Student: How does the starting design sit on its target, a CBS domain protein from Planctomycetia?

Target: MGTASTTPSALRVSSVMQHPVVKLHETDSIQDAVDQLNENHVSALPVVNDDDQLVGILTVTDLLRLVQDAEQSLEDRMTVYENCFWLTELIRDTLGNNEVTTAMSSKPVTAKPDDPLQRVANLMLDHQVHHIPITTEGKQLVGMVSSVDFVRLAATPA

Starting binder: MIDELERLIRDFMRRLVEAIRNITDREERLKYMRREAVEMIIEVREEIDEVRNSDDPDEEVIELLEELKRDFKFLVNLFSAMIGVLENEQ

Here is the predicted structure of the unmutated complex.
Amino acid sequence: MGTASTTPSALRVSSVMQHPVVKLHETDSIQDAVDQLNENHVSALPVVNDDDQLVGILTVTDLLRLVQDAEQSLEDRMTVYENCFWLTELIRDTLGNNEVTTAMSSKPVTAKPDDPLQRVANLMLDHQVHHIPITTEGKQLVGMVSSVDFVRLAATPA
Amino acid sequence: MIDELERLIRDFMRRLVEAIRNITDREERLKYMRREAVEMIIEVREEIDEVRNSDDPDEEVIELLEELKRDFKFLVNLFSAMIGVLENEQ
């Protein structure tokens, strides 16, 4: 739904995108990512390398998949092999301590700061994603747009 | 001390498995599991206080308990992020 009180073709991504960008480094742990998601009240974080180049995006949906796998593993092991300290190992070593790159989407859909905002809306609909990292030349991360940003725009009085 | 820690963890695991088996709604299950993890943080914190206030506080035991508390805090934060997304999908 891009029917705001403003014309999308008149707005550029740079005028709406979130900056400075809250981001993860590719060597951050999943525990670091969860802390950042909660602290910043967001459901996705872009992931960069040492050169601030985008290498992926980590979403709470990615984490949901990890938890589904862990729930199955917990159920299977509790019925067959019963050492309770296995849980602390699972929490720490299989979930929390793994690098974000083990769970993230490594080829996120992106847009440019000078793109019309409507292009981002179309990308979200076409790819069924809620977050679009904004990059410049060389995959340099400069911002992010989320579906919440569109809701905020629609809620803003003209 | 180690025996009590094992009992706490075992009881928590049993409650998680029961939730996985018996609570089919994913949001409800995550909320239940988060509540149980919060209770574990409280229990571990109380145990840390007891060890610190004993006649001969064992720093290795305290560090083990602090590590366990961090594990349960991670679970609470993970479940909170997931619950937030599921609530917005309504």

Tutor: Helix 1 of this minibinder lies along the target's L74, M78, C84, F85 and L87. Helix 3 covers a hydrophobic stretch including the target's V60, V67, I91 and L95, and forms salt bridges with its R92. Helix 2 adds a salt bridge to target E71. All structures and outcomes here are model predictions, and experiments could disagree.

Student: In helix 3, D71 pairs with target R92 and packs on I91, A81 grazes N38 and V60, and V85 rests on V60. Does D71T/A81G/V85P retain less affinity than the starting design, our reference?

Tutor: Yes, far less is predicted, and the binder cannot be placed with confidence. Losing the charge could matter, and glycine and proline both tend to destabilize helices, but the three effects cannot be separated.

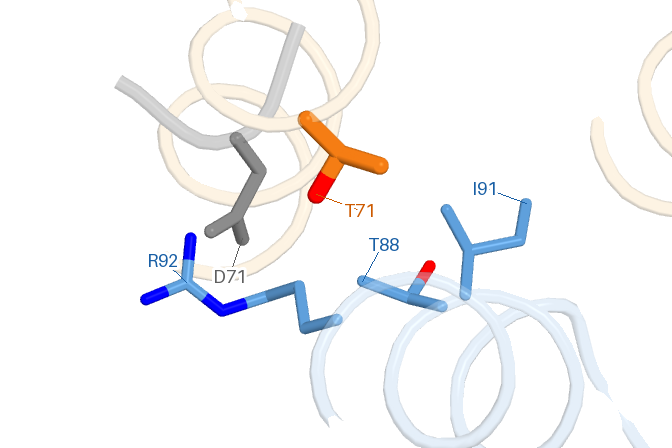
D71T beside target T88, I91 and R92, with the old side chain gray, the new one orange and target residues blue. Only one of the repeated predictions is pictured each time, with dashes for its possible hydrogen bonds; the description keeps to bonds found in a majority of the models.

Student: The binder's T24 sits in a loop, with no steady target contact. Does T24K give the target a stronger partner?

Tutor: Yes, a stronger one in the prediction, and it becomes the reference. Lysine makes no steady contact either. Binder I9 gains target L87 while binder R10 loses C84, which offers no clear explanation.

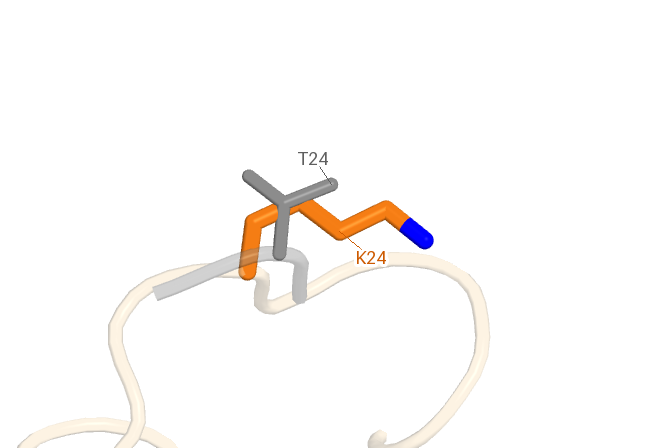
T24K, with no target residue near enough to draw.

Student: In helix 1, L5 touches target F85 in the starting design, but not steadily in the reference. Does L5V weaken or strengthen the association?

Tutor: It is predicted to strengthen it, so V5 is carried forward. Valine packs on target F85, and binder R10 regains C84. A shorter side chain may let the helix settle against this patch.

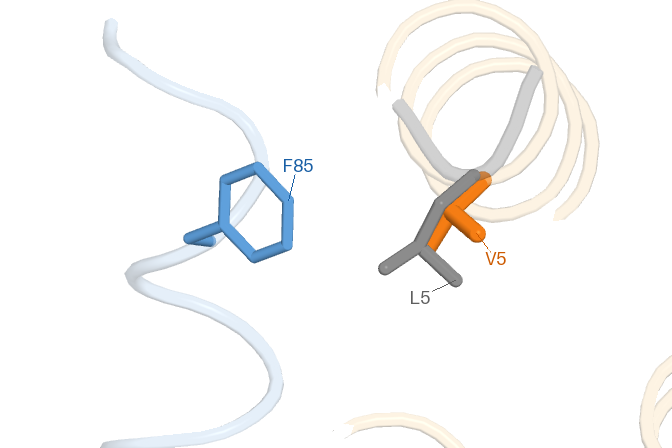
L5V beside target F85.

Student: M13 in helix 1 packs on target M78, C84 and L87, L30 in helix 2 brushes L64 and V67, and L68 in helix 3 touches T88. Should M13R/L30V/L68Y bind worse?

Tutor: Yes, it is expected to bind far worse. R13 touches target E82 and L87, V30 has no steady partner, and Y68 hardly reaches T88. Helix 1 also loses packing on target F85 and L74. A charge in that hydrophobic patch is a plausible cause, though it is not tested alone.

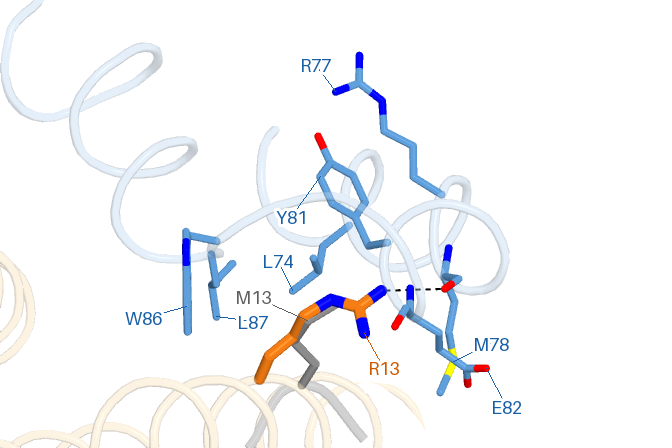
M13R among target residues including L74, M78, E82 and L87.

Student: N88, near the end of helix 3, has no steady target contact. Does N88E retain less affinity?

Tutor: No, predicted affinity is about the same, and the reference stands. Glutamate finds no partner either, probably leaving its charge in solvent.

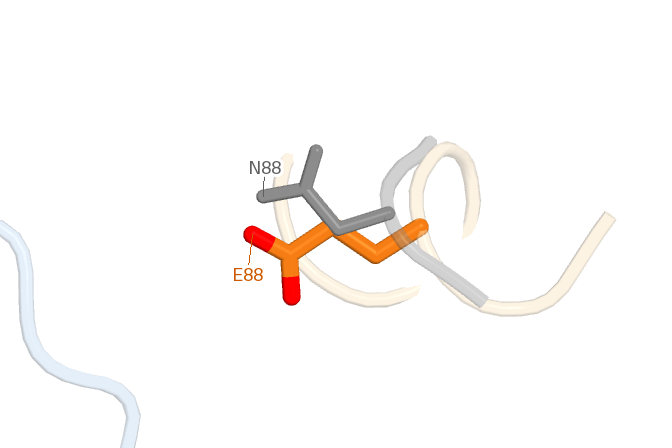
N88E, with no target residue within drawing range.

Student: In helix 3, F74 lies against target Q31, V34, I91, L95 and G96, and M82 against V60, L64 and V67. Does F74Y/M82I make a stronger partner?

Tutor: Yes, the model favors it, and it becomes the reference. Y74 gives up target I91 but hydrogen-bonds to the backbone of L95. I82 keeps methionine's contacts and adds target L63, while binder L78 and F79 gain packing. Either the hydroxyl or the branched side chain could be responsible, or both.

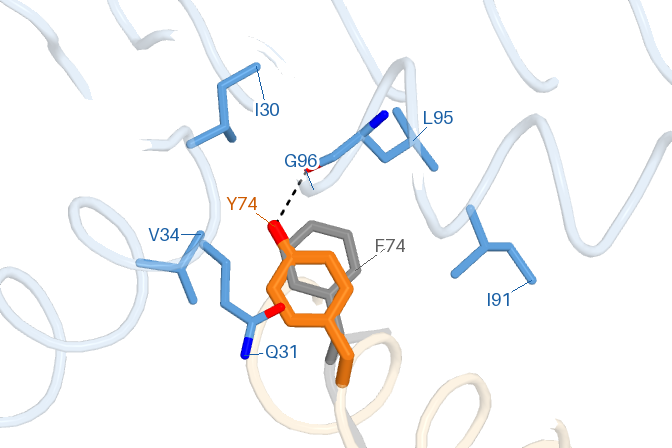
F74Y beside target I30, Q31, V34, I91, L95 and G96.

Student: A81 in helix 3 has a backbone hydrogen bond with target N38. Does A81K weaken or strengthen the association?

Tutor: It weakens the modelled association and is dropped. Lysine packs on target V34 and N38 and forms a salt bridge with D35, but binder N77 loses its backbone hydrogen bond with N38, and binder Y74 loses V34. The long side chain may displace its neighbors.

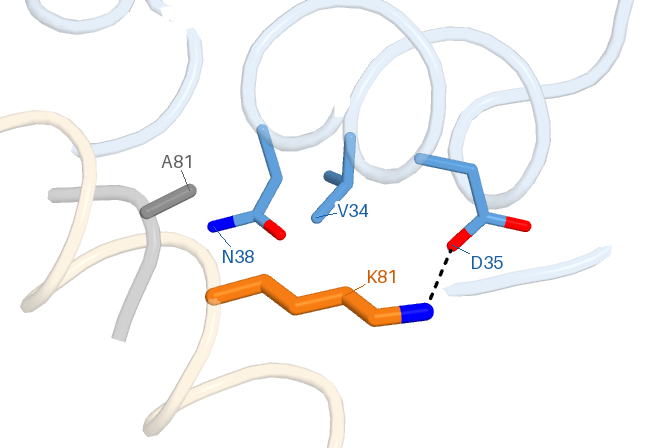
A81K beside target V34, D35 and N38.

Student: The binder's D71 forms a salt bridge with target R92. Should D71A bind worse than the reference?

Tutor: Yes, far worse by prediction. Alanine only grazes target I91, and the bridge is gone. This single mutation suggests that the acid is an important anchor, consistent with the earlier design containing D71T.

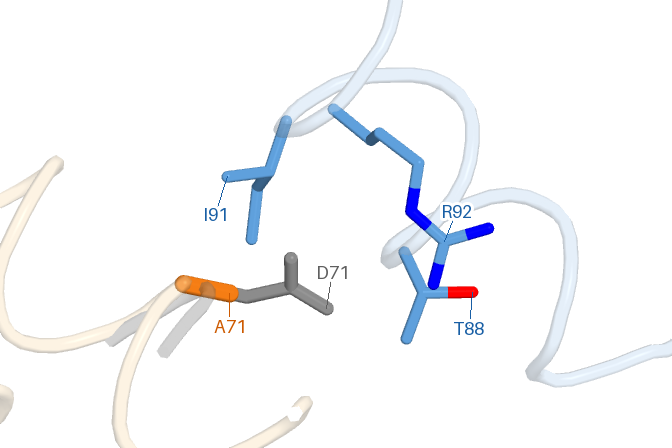
D71A beside target T88, I91 and R92.

Student: Binder L30 brushes target L64 and V67, binder N77 has its backbone hydrogen bond with N38, and binder V85 packs on S43 and V60. Does L30Q/N77S/V85Y retain less affinity?

Tutor: No, it is computed to hold more, and becomes the reference. Q30 lightly touches target V67 and E71, S77 keeps the N38 bond, and Y85 packs on V60 while hydrogen-bonding to T61. Binder R26 also gains a salt bridge with target E71. The new polar contacts may help, but no single mutation can be credited.

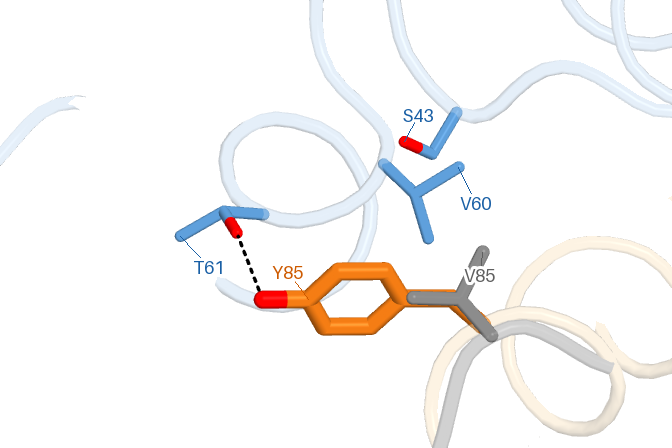
V85Y beside target S43, V60 and T61.

Student: In helix 3, L75 packs on target I91 and F79 on V67. Does L75Y/F79M give the target a stronger partner?

Tutor: No, a much weaker one is predicted. Y75 still touches target I91, but M79 scarcely reaches V67. Crowding by tyrosine or thinner packing by methionine could each contribute.

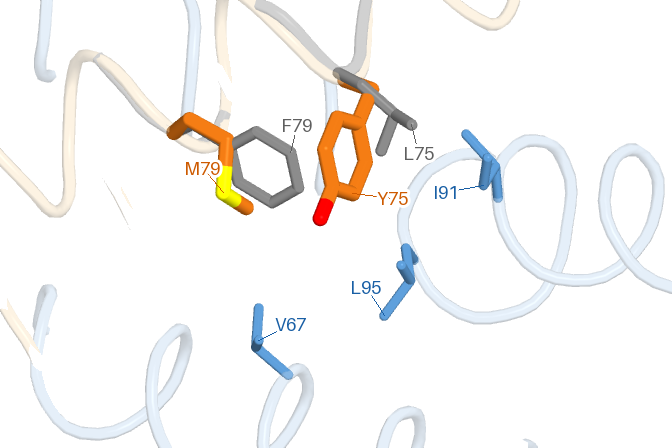
L75Y/F79M beside target V67, I91 and L95.

Student: I20 in helix 1 rests against target E71 and E75. Does I20N weaken or strengthen the association?

Tutor: The prediction is that it weakens it. Asparagine hydrogen-bonds to target E75, and binder R21 gains a salt bridge there, but the isoleucine's packing is lost. Glutamates have nonpolar stems, and covering them may be worth more than a hydrogen bond that competes with water.

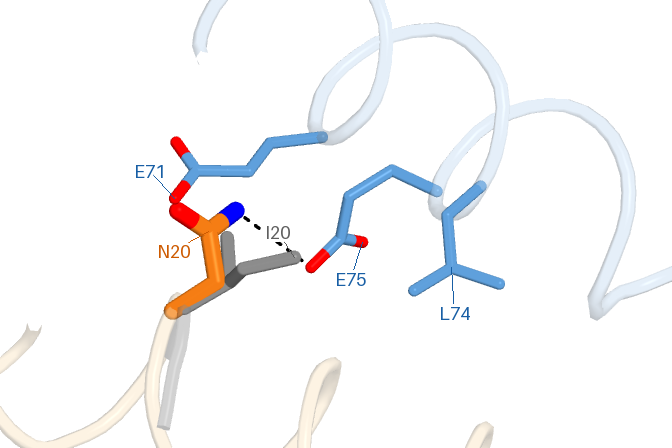
I20N beside target E71, L74 and E75.

Student: Binder L75 packs on target I91. Should L75W bind worse?

Tutor: Yes, it is expected to bind far worse, and no reliable binding arrangement emerges. Together with the L75Y design, this suggests that the space fits leucine but not a large aromatic ring.

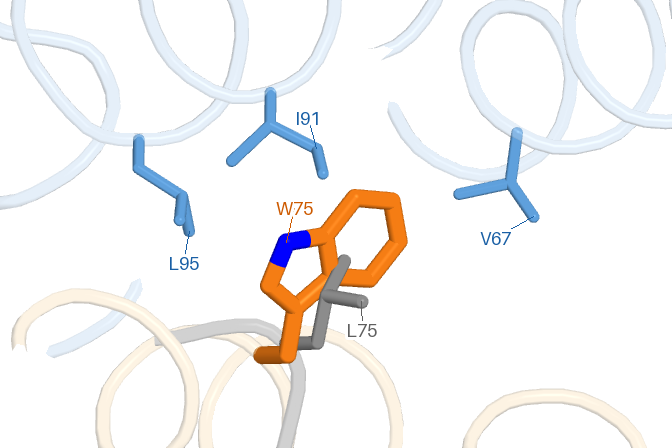
L75W beside target V67, I91 and L95.

Student: R26 in helix 2 touches target L64 and pairs with E71, while binder A81 has its backbone bond with N38. Does R26L/A81M retain less affinity?

Tutor: Yes, less in the model. L26 packs on target L64 and Q68 but cannot form the salt bridge. M81 reaches target V34, L37, N38, V60 and L63, yet binder L78 and F79 lose packing. Crowding at binder position 81 would fit the A81K result, though the lost bridge could matter too.

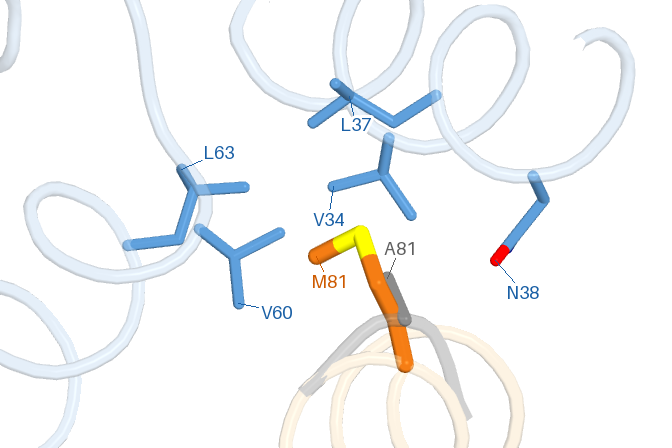
A81M beside target V34, L37, N38, V60 and L63.

Student: S77 in helix 3 has a backbone hydrogen bond with target N38. Does S77L make a stronger partner?

Tutor: No, the predicted partner is weaker. The backbone bond survives, so the local contacts do not explain it. Leucine may suit the polar surroundings of target D35 and N38 less well than serine or asparagine.

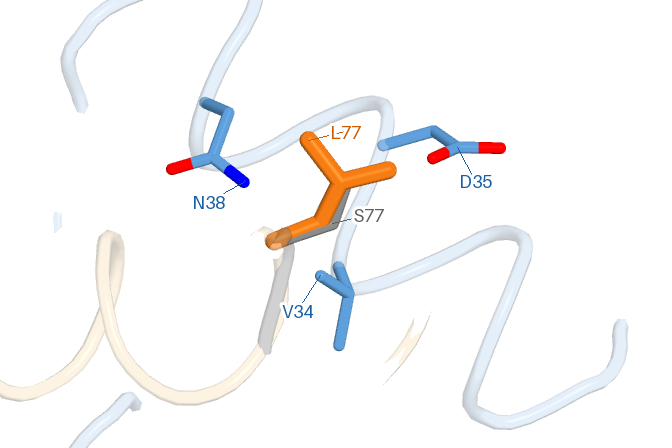
S77L beside target V34, D35 and N38.

Student: E6 in helix 1 packs on target C84 and F85. Does E6R weaken or strengthen the association?

Tutor: Neither, as modelled, so E6 stays. Arginine touches the same residues, suggesting that the side chain's stem matters more here than its charge.

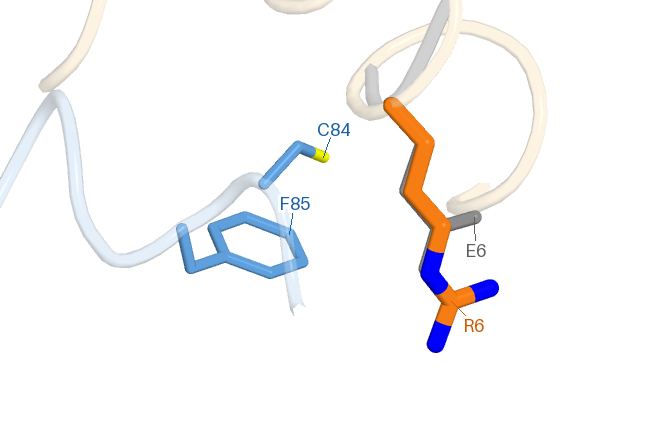
E6R beside target C84 and F85.

Student: Binder V5 packs on target F85. Should V5A bind worse?

Tutor: No, it is expected to bind about the same, and V5 stays. Alanine still touches target F85. Both small residues seem to fit there more comfortably than leucine.

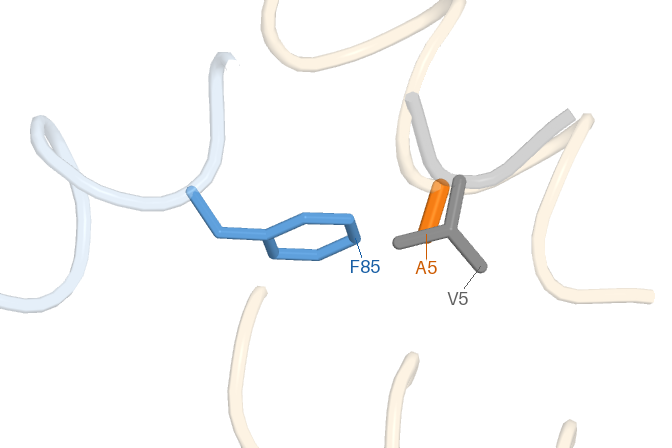
V5A beside target F85.

Student: Which design is best overall?

Tutor: The one carrying L5V/T24K/L30Q/F74Y/N77S/M82I/V85Y. It is predicted to bind far better than the starting design, with a confidently modelled interface.

Final binder: MIDEVERLIRDFMRRLVEAIRNIKDREERQKYMRREAVEMIIEVREEIDEVRNSDDPDEEVIELLEELKRDFKYLVSLFSAIIGYLENEQ

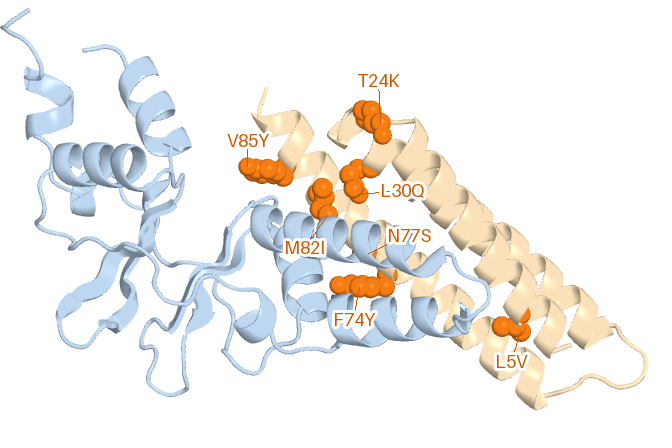
The final complex, with the target pale blue, the binder pale orange and side chains that differ from the start as orange spheres.

Student: What does this target want from a binder?

Tutor: The predictions favor two hydrophobic surfaces edged with polar contacts. On helix 1, I9, F12, M13, L16 and V17 cover the patch around target L74, M78, F85 and L87, with a small residue at binder position 5 and nonpolar packing at 20. On helix 3, L75, L78, F79 and I82 cover target L63, V67, I91 and L95.

Around these, the predictions favor an acid at binder position 71 facing target R92. The best design also has helix 2 arginines facing target E71, and tyrosines at binder positions 74 and 85 bonding to the target's L95 backbone and T61, though the tyrosines are only tested alongside other mutations.

In the binder, they argue against removing D71, large aromatics at 75, long side chains at 81, leucine at 77 and asparagine at 20, and less certainly against a charge at 13 or helix-breaking residues in helix 3. Positions 6 and 88 tolerate the charge changes tried. Extra contacts seem to help only when the existing fit is preserved.